# Fitting a minibinder to an N-acetyltransferase domain

A surface that mixes aromatic rings, small nonpolar side chains and carboxylates poses a problem of balance. A binder can gain by shielding nonpolar groups from water, but it pays for burying polar groups without supplying new partners. The target here, an N-acetyltransferase domain-containing protein, presents such a mixture across its helices, strands and loops.

Target sequence: MVIGCVEASHCSHALLAYHGGMAGSSLMVQTVRGTQVLPHLDAVAQLRISVFGAWPYLYQGDAAYERDYLAAYAASPDSVFVLARDGDAVIGASTGLPLLDDSDAFHAPFRAAGIDPAGVFYFGESVLLPAYRGQGIGHAFFDRREAHARALGRFASTAFCSVERAPDDPRQPADYRPNDAFWRKRGYAPQPGMRVHLQWAELQHGEIDHSLVVWTRALSQ

Starting minibinder, 65 residues: MLTEKELAERLRERGVEILEDESGSNLPLEKKSFAELSPEVQELKRQHLKAYWRKLDGDKSPRFQ

Here is the predicted structure of the unmutated complex.
């Protein structure tokens, strides 16, 4: 699932310029595969808890569960992790793996739609601290995961899920900007007949059932 | 149905290095792409990941996307 904090505007080459070895403080994007993420699990777990605590997820996270979740991704041989760093600090992270390596809940809507899950590379999340948004990091997350999936050579599409919320929910912050426009700019489209149903703890509400819409993009040859 | 730990042991018997994580789960360390694994190891990896996810989705654990 690609969740949350991906930039919808001003996706530019600014992040790529920082990769050019500019002097002084610079942002860096680092791609690691599978178990190479293990030294970073605590940092990524903390980012997920921090970012998904906000609207629209309102997730009451648990650090031990988060590490086990990320370890499952790390145990997938073809998984990918894209880390955004400001010096030594990990300020964003993005994940993906073959859909078959994720939990069965994520296979079901694809099978029901007649789509072989073996041909799908799934995007688990993108998380980015608010202070670092608007600088093209969200595009770099998608670029790196799409390139990884394409290089593996067996996937016809990439996909993620997005939580559904009522448009008039009073918990929505006044300054919230949905990611839909950004995802469409990346070439993704929502699939109205494809949903995942998950349960997670919400702040002040306990375990609540959630409906997530599947978004997909074809990978060109 | 084999447990996550039993499946990790089957992987160890096939030469896969196993890392015990802080939660007590046994993580296979994989350095090859999935397609480069033998069919037997591919199947064990699939079963192991499936068992691992079921452990995480138990009724006491927070559920997350």
């Amino acid at each position: 699932m690609v969740i949350g904090c991906v930039e919808a505007s001003h996706c530019s080459h600014a992040l790529l310029a920082y990769h050019g070895g500019m002097a002084g403080s610079s942002l860096m994007v680092q791609t690691v595969r599978g178990t190479q993420v293990l030294p970073h699990l605590d940092a990524v777990a903390q980012l997920r808890i921090s970012v998904f605590g906000a609207w629209p997820y309102l997730y009451q996270g648990d650090a031990a569960y988060e590490r086990d979740y990320l370890a499952a991704y790390a145990a997938s041989p073809d998984s990918v992790f894209v880390l955004a760093r400001d010096g030594d600090a990990v300020i964003g992270a993005s994940t993906g793996l073959p859909l078959l390596d994720d939990s069965d809940a994520f296979h079901a809507p694809f099978r029901a739609a007649g789509i072989d899950p073996a041909g799908v590379f799934y995007f688990g999340e993108s998380v980015l601290l608010p202070a670092y948004r608007g600088q093209g990091i969200g595009h770099a997350f998608f670029d790196r995961r799409e390139a990884h999936a394409r290089a593996l050579g067996r996937f016809a599409s990439t996909a993620f899920c997005s939580v559904e919320r009522a448009p008039d929910d009073p918990r929505q912050p006044a300054d919230y900007r949905p990611n839909d426009a950004f995802w469409r700019k990346r070439g993704y489209a929502p699939q109205p007949g494809m949903r995942v149903h998950l349960q997670w703890a919400e702040l002040q509400h306990g375990e609540i059932d959630h409906s997530l819409v599947v978004w997909t993009r074809a990978l060109s040859q | 149905m084999l447990t996550e730990k039993e499946l990790a042991e089957r992987l160890r018997e096939r030469g896969v290095e196993i890392l015990e994580d802080e939660s007590g789960s046994n993580l296979p360390l994989e350095k090859k792409s999935f397609a480069e694994l033998s069919p037997e190891v591919q199947e064990l990896k699939r079963q192991h990941l499936k068992a691992y996810w079921r452990k995480l989705d138990g009724d006491k654990s927070p559920r997350f996307q």

All structures and binding outcomes described here come from computation, and none has been measured. Each trial edits the best design so far, called the parent, and is compared with it.

## Trial 1: E30G

E30G performs about as well as the parent in silico and is not kept. The binder's loop residue Glu30 only grazes target Thr35 and Pro77, and glycine makes no lasting contact. The glutamate apparently contributes little that can be lost.

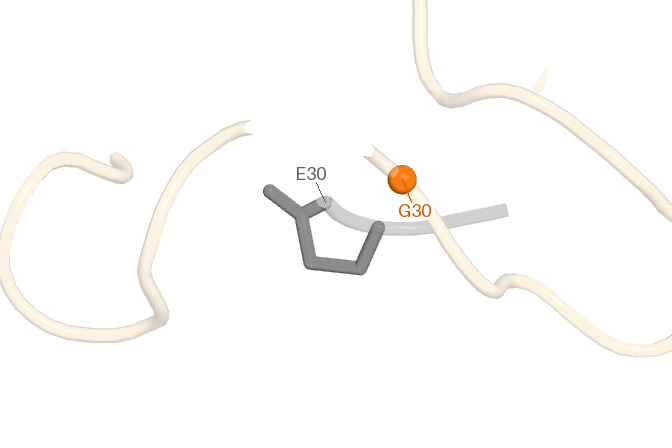
E30G, with the old binder overlaid on the new pose and no target residue near enough to draw; close-ups show old side chains in gray, new ones in orange and target residues in blue. Only one of the repeated predictions is pictured each time, with dashes for its possible hydrogen bonds; the discussion ignores those that don't recur across predictions.

## Trial 2: R54H, L56N and F64I

Together, R54H, L56N and F64I underperform in silico, so the parent stays. In the binder's second helix, Leu56 rests against target Tyr65 and Asp68, whereas the polar asparagine only skims Tyr65. Binder Phe64 lies against target Phe52, Tyr59 and Trp200, while isoleucine settles elsewhere, near Tyr57, Cys161 and Val163. Binder position 54 has no steady partner either way. Lost packing at 56 or the shift at 64 could be responsible.

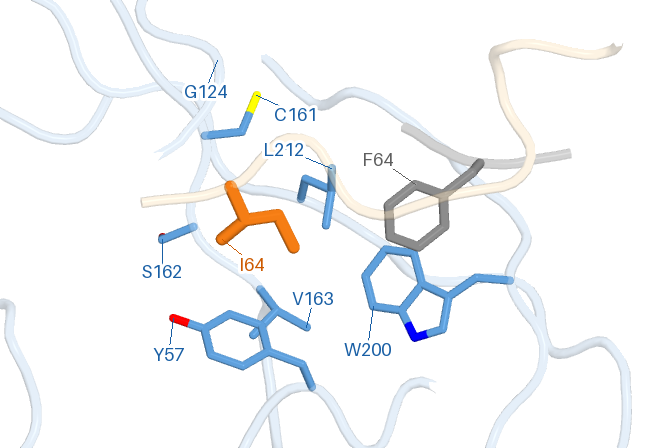
F64I, with the old binder overlaid on the new pose, near target Tyr57, Cys161, Val163 and Trp200.

## Trial 3: S33P and W53Y

The pair S33P and W53Y underperforms badly in silico and is discarded. Binder Ser33 is peripheral, but Trp53 nestles among target Tyr69, Ala72, Tyr73, Asp102 and Ser103 and hydrogen-bonds to the Asp101 backbone. The variant cannot be placed reliably. Tyrosine may fail to reproduce the indole's breadth and donor geometry, although proline could also distort its loop.

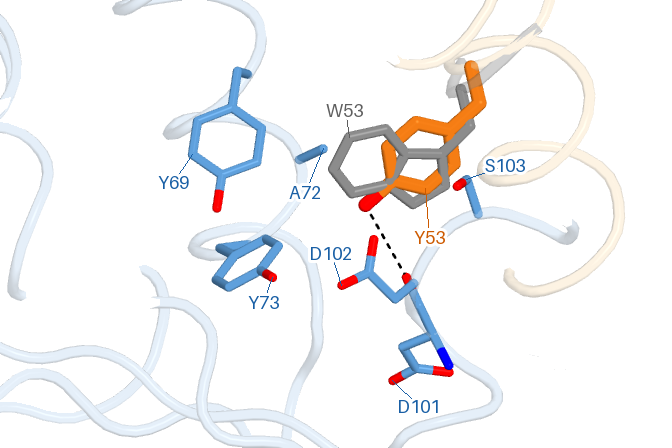
W53Y among target Tyr69, Ala72, Tyr73 and Asp101 through Ser103.

## Trial 4: E30F and F34H

With E30F and F34H, the design outperforms the parent by a wide margin in silico, and both edits are carried forward. Binder Phe30 now covers target Pro77, previously contacted by binder Phe34, while His34 preserves the backbone hydrogen bond to target Asp78. Elsewhere, binder Lys45 gains a salt bridge to target Asp101, and binder Asp59 reaches target Leu198. An aromatic face suits proline's nonpolar ring, but neither edit can be credited alone.

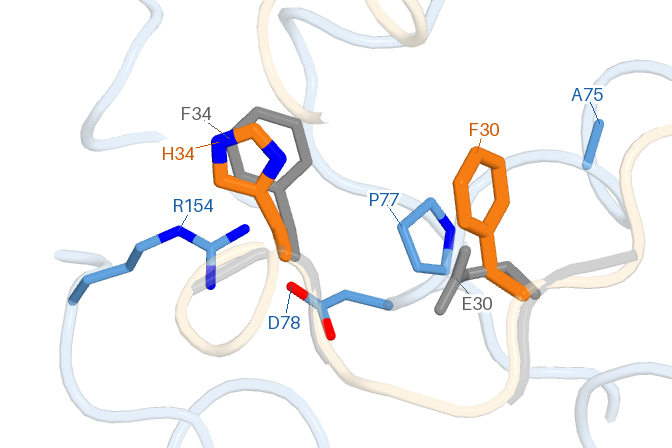
E30F and F34H beside target Ala75, Pro77, Asp78 and Arg154.

## Trial 5: R63L

R63L underperforms severely in silico, leaving the parent in place. Binder Arg63 forms a salt bridge with target Asp102, hydrogen-bonds to Tyr69 and Tyr73, and lies against Phe106. Leucine offers neither charge nor side-chain donors, and no dependable binding arrangement emerges. Arginine's reach and polar tip probably matter here.

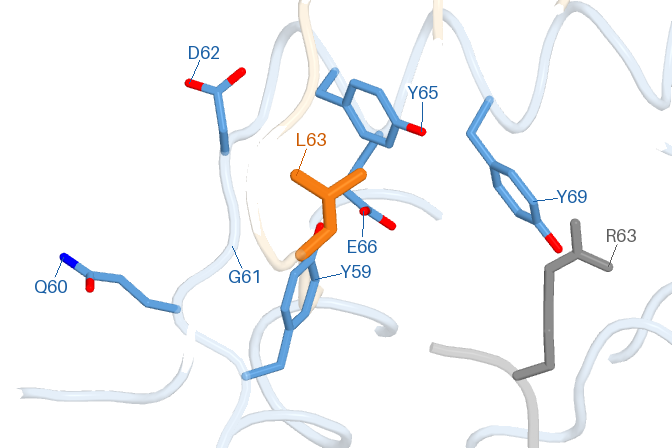
R63L, with the variant overlaid on the parent's pose, near target Tyr59, Tyr65, Glu66 and Tyr69.

## Trial 6: L29K, Y52F and K60G

Combining L29K, Y52F and K60G makes little difference in silico, and none is retained. Binder Lys29 meets target Thr35, as leucine does. Binder Phe52 loses the hydrogen bond to the target's Asp68 backbone but lies against Ala71 and Ala72, while binder Gly60 lets go of target Tyr65. The ring at position 52 may matter more than its hydroxyl.

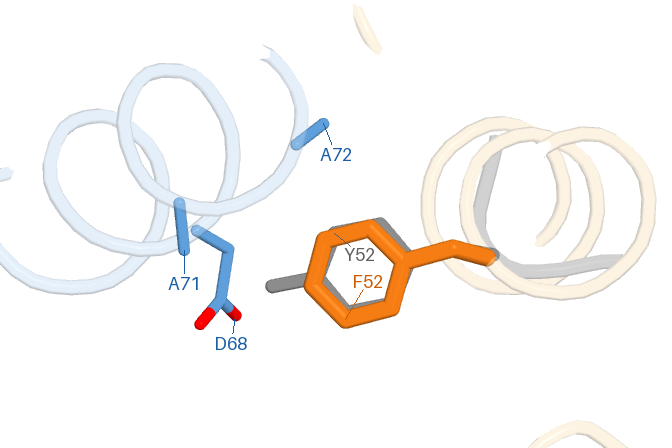
Y52F beside target Asp68, Ala71 and Ala72.

## Trial 7: S23R

S23R roughly matches the parent in silico and is set aside. Binder Ser23 scarcely reaches target Asp68, whereas arginine forms a salt bridge with it and a hydrogen bond to the Ala64 backbone. The new positive charge also approaches target Arg67, so repulsion may cancel the gain.

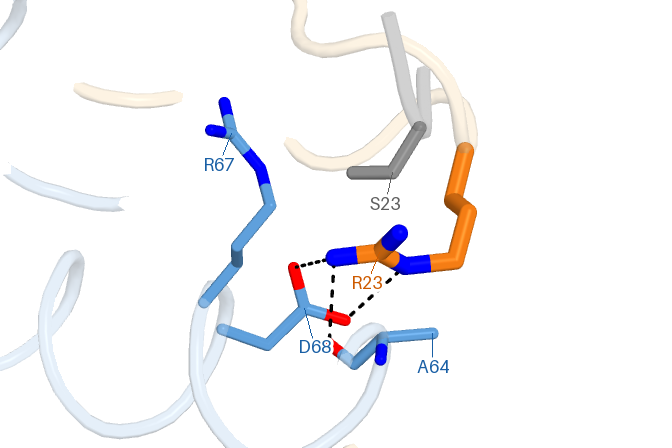
S23R near target Ala64, Arg67 and Asp68.

## Trial 8: S33V, D59V and P62V

The variant carrying S33V, D59V and P62V greatly underperforms in silico and is dropped. Binder Val62 keeps proline's contacts, including those with target Phe52 and Trp200, and binder Val33 loses only marginal ones. Binder residue 59, however, leaves target Leu198 and its backbone pairing with Gln199 for Tyr65. Binder Leu27 also slips off target Ala71 and Ala75. These rearrangements or the loss of proline's rigidity could explain the decline.

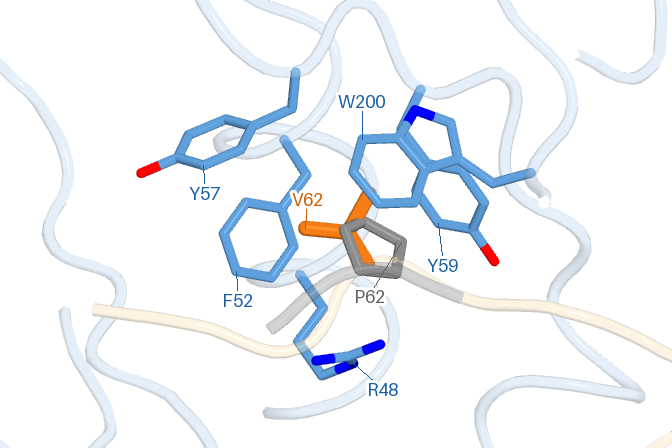
P62V among target Arg48, Phe52, Tyr57, Tyr59 and Trp200.

## Trial 9: S25F

S25F outperforms the parent in silico and is carried forward. On the binder's second strand, Ser25 only brushes target Asp68, while phenylalanine packs against it. A salt bridge also appears between binder Arg54 and target Asp104. The larger side chain plausibly helps by covering surface that serine leaves open, since even aspartate has carbon atoms to pack against.

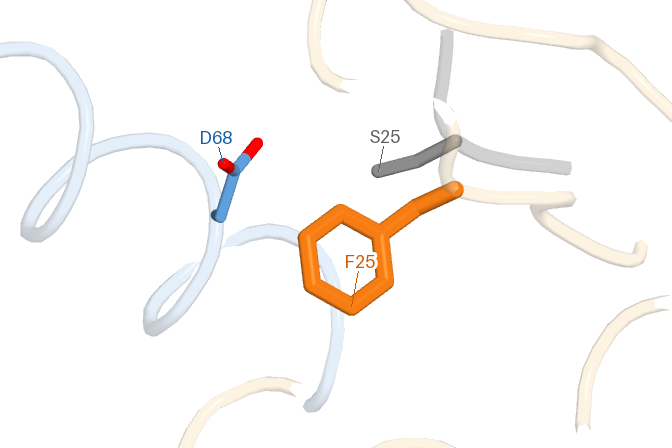
S25F beside target Asp68.

## Trial 10: L49M

In silico, L49M is about level with the parent, which stays. On the binder's second helix, Leu49 touches target Asp101, and methionine extends the contact to Ser76. Either nonpolar side chain seems to fill this space adequately.

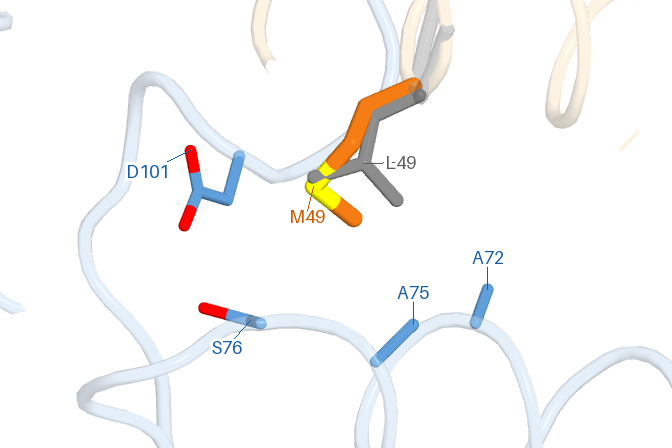
L49M near target Ala72, Ala75, Ser76 and Asp101.

## Trial 11: K32V

K32V brings no appreciable change in silico and is not adopted. Both lysine and valine in this binder loop make only glancing contact with target Pro77, which suggests that the side chain has little role at the interface.

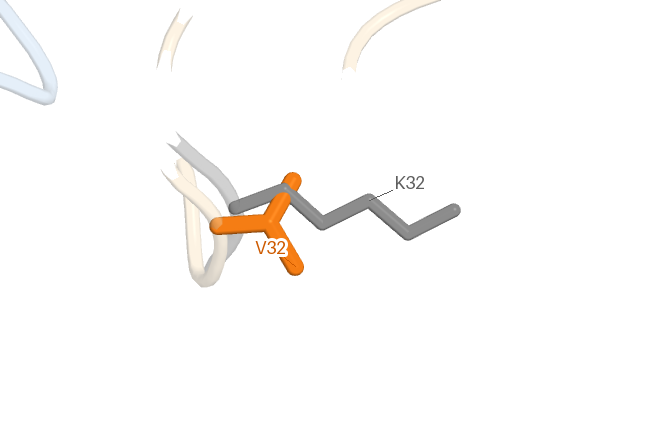
K32V, with no target residue near enough to draw.

## Trial 12: R63W

R63W underperforms sharply in silico, so arginine remains. In the parent, binder Arg63 lies against target Tyr69 and Phe106 and pairs with Asp102. The tryptophan variant has no trustworthy placement. Taken with the leucine result, this suggests that hydrophobic bulk cannot replace a long, positively charged side chain.

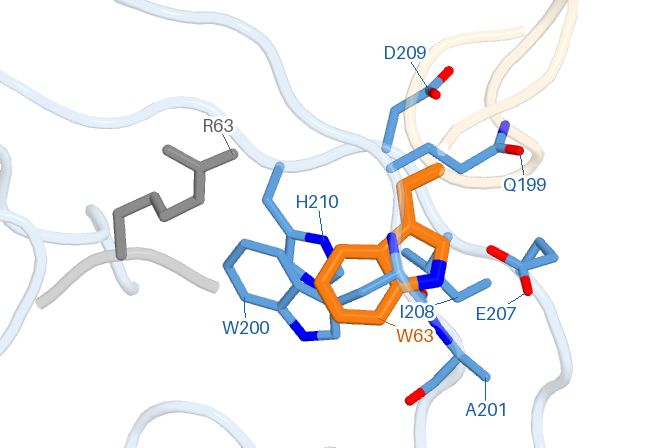
R63W, with the variant overlaid on the parent's pose, near target Gln199, Trp200, Glu207 and His210.

## Trial 13: K50H and Q65M

Pairing K50H with Q65M yields a near tie in silico, and the parent stands. Binder residue 50 trades its salt bridge with target Asp104 for a hydrogen bond, and binder Arg54 loses its own bridge there. At the binder's terminus, methionine retains packing against target Phe123, Glu125, Phe160 and Trp183 without glutamine's hydrogen bonds to partners such as Ser126 and Arg145. New contact with target Phe142 may compensate.

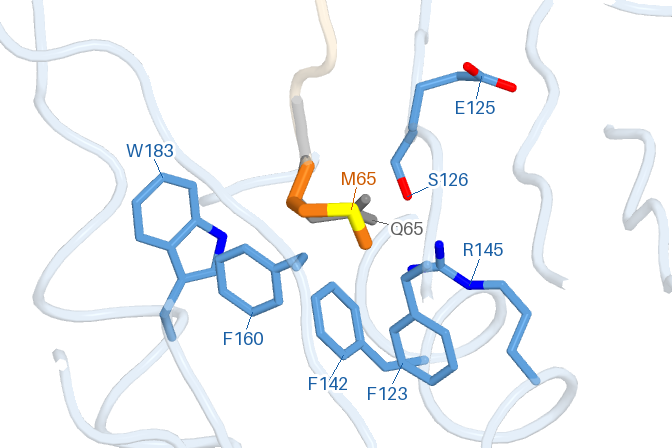
Q65M among target Phe123, Glu125, Phe142, Phe160 and Trp183.

## Trial 14: P28F and Q65T

P28F with Q65T underperforms by a large margin in silico, and neither is kept. Binder Pro28 sits against target Ala75, which phenylalanine hardly reaches. Binder Thr65 leaves glutamine's pocket for target Val51 and Phe52, while binder Phe64 moves against target Phe123 and Glu125. Since methionine stays in that pocket, threonine may be too short, but the strand edit could also contribute.

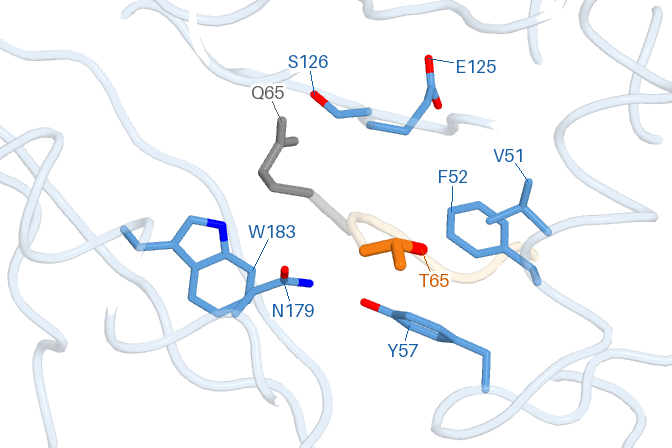
Q65T with target Val51, Phe52, Glu125, Ser126 and Trp183.

## Trial 15: D21H and K45L

After D21H and K45L, performance in silico is essentially unchanged, and the parent is retained. On the binder's first strand, His21 replaces a like-charge encounter with target Asp68 with a hydrogen bond and packing. Binder Leu45 still touches target Pro77 but forfeits lysine's salt bridge to Asp101. The effects may offset each other, or both may be small.

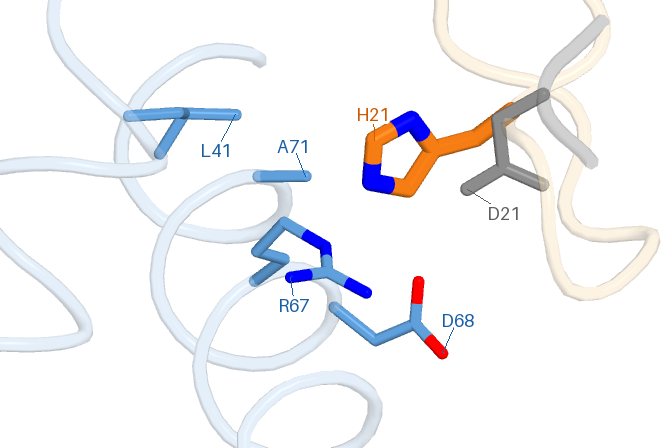
D21H near target Leu41, Arg67, Asp68 and Ala71.

## Trial 16: D21T, K60R and F64D

The combination of D21T, K60R and F64D outperforms the parent in silico and replaces it. Binder Thr21 removes a negative charge beside target Asp68. Binder Arg60 forms a salt bridge with target Glu207, which lysine only grazes. Binder Asp64 keeps phenylalanine's contact with target Phe52 and Tyr57 while adding hydrogen bonds to Tyr57, Ser162 and the Val163 backbone. Each change could help, but their contributions are not separated.

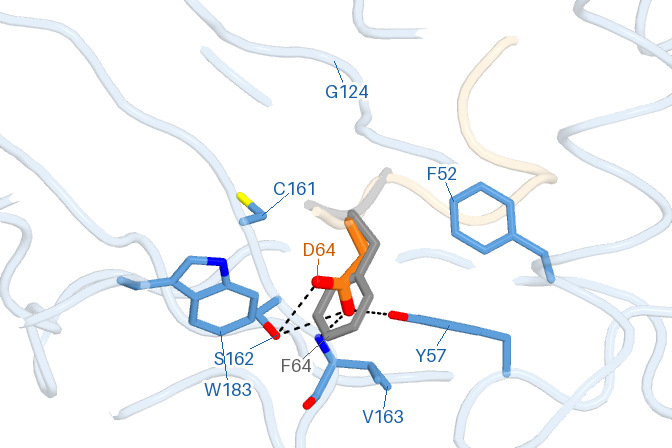
F64D among target Phe52, Tyr57, Ser162 and Val163.

## What the predictions favor

The best design overall comes from trial 16 and far outperforms the start in silico. It carries D21T, S25F, E30F, F34H, K60R and F64D.

Final sequence: MLTEKELAERLRERGVEILETESGFNLPLFKKSHAELSPEVQELKRQHLKAYWRKLDGDRSPRDQ

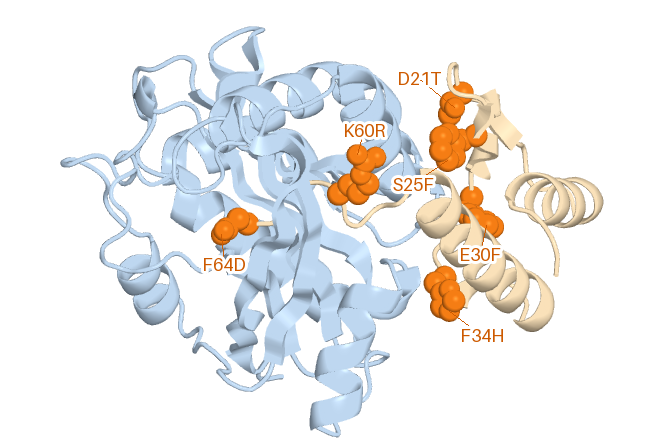
The final complex, with the target in pale blue, the binder in pale orange and side chains that differ from the start as orange spheres.

The predictions favor broad nonpolar coverage of the target from Tyr65 to Pro77. The binder's second helix supplies it through Leu49, Tyr52, Trp53 and Leu56. Aromatic rings at binder positions 25 and 30 extend it over target Asp68 and Pro77, with binder His34 alongside. Of the retained edits, only S25F shows its benefit in isolation.

In the binder's tail, the predictions favor well-matched polar groups. The clearest preference is for Arg63, facing target Asp102. Evidence from combined edits also supports arginine at binder position 60 near target Glu207, a small hydrogen-bond acceptor at binder position 64, and a long side chain such as glutamine or methionine at 65.

The chief edit to avoid is a hydrophobic replacement of binder Arg63. Combined edits also counsel caution about shrinking the binder's Trp53 or Gln65, making Leu56 polar, or disturbing the loop around Asp59 and Pro62. Extra contacts alone, as at binder positions 23 and 49, do not ensure stronger predicted binding.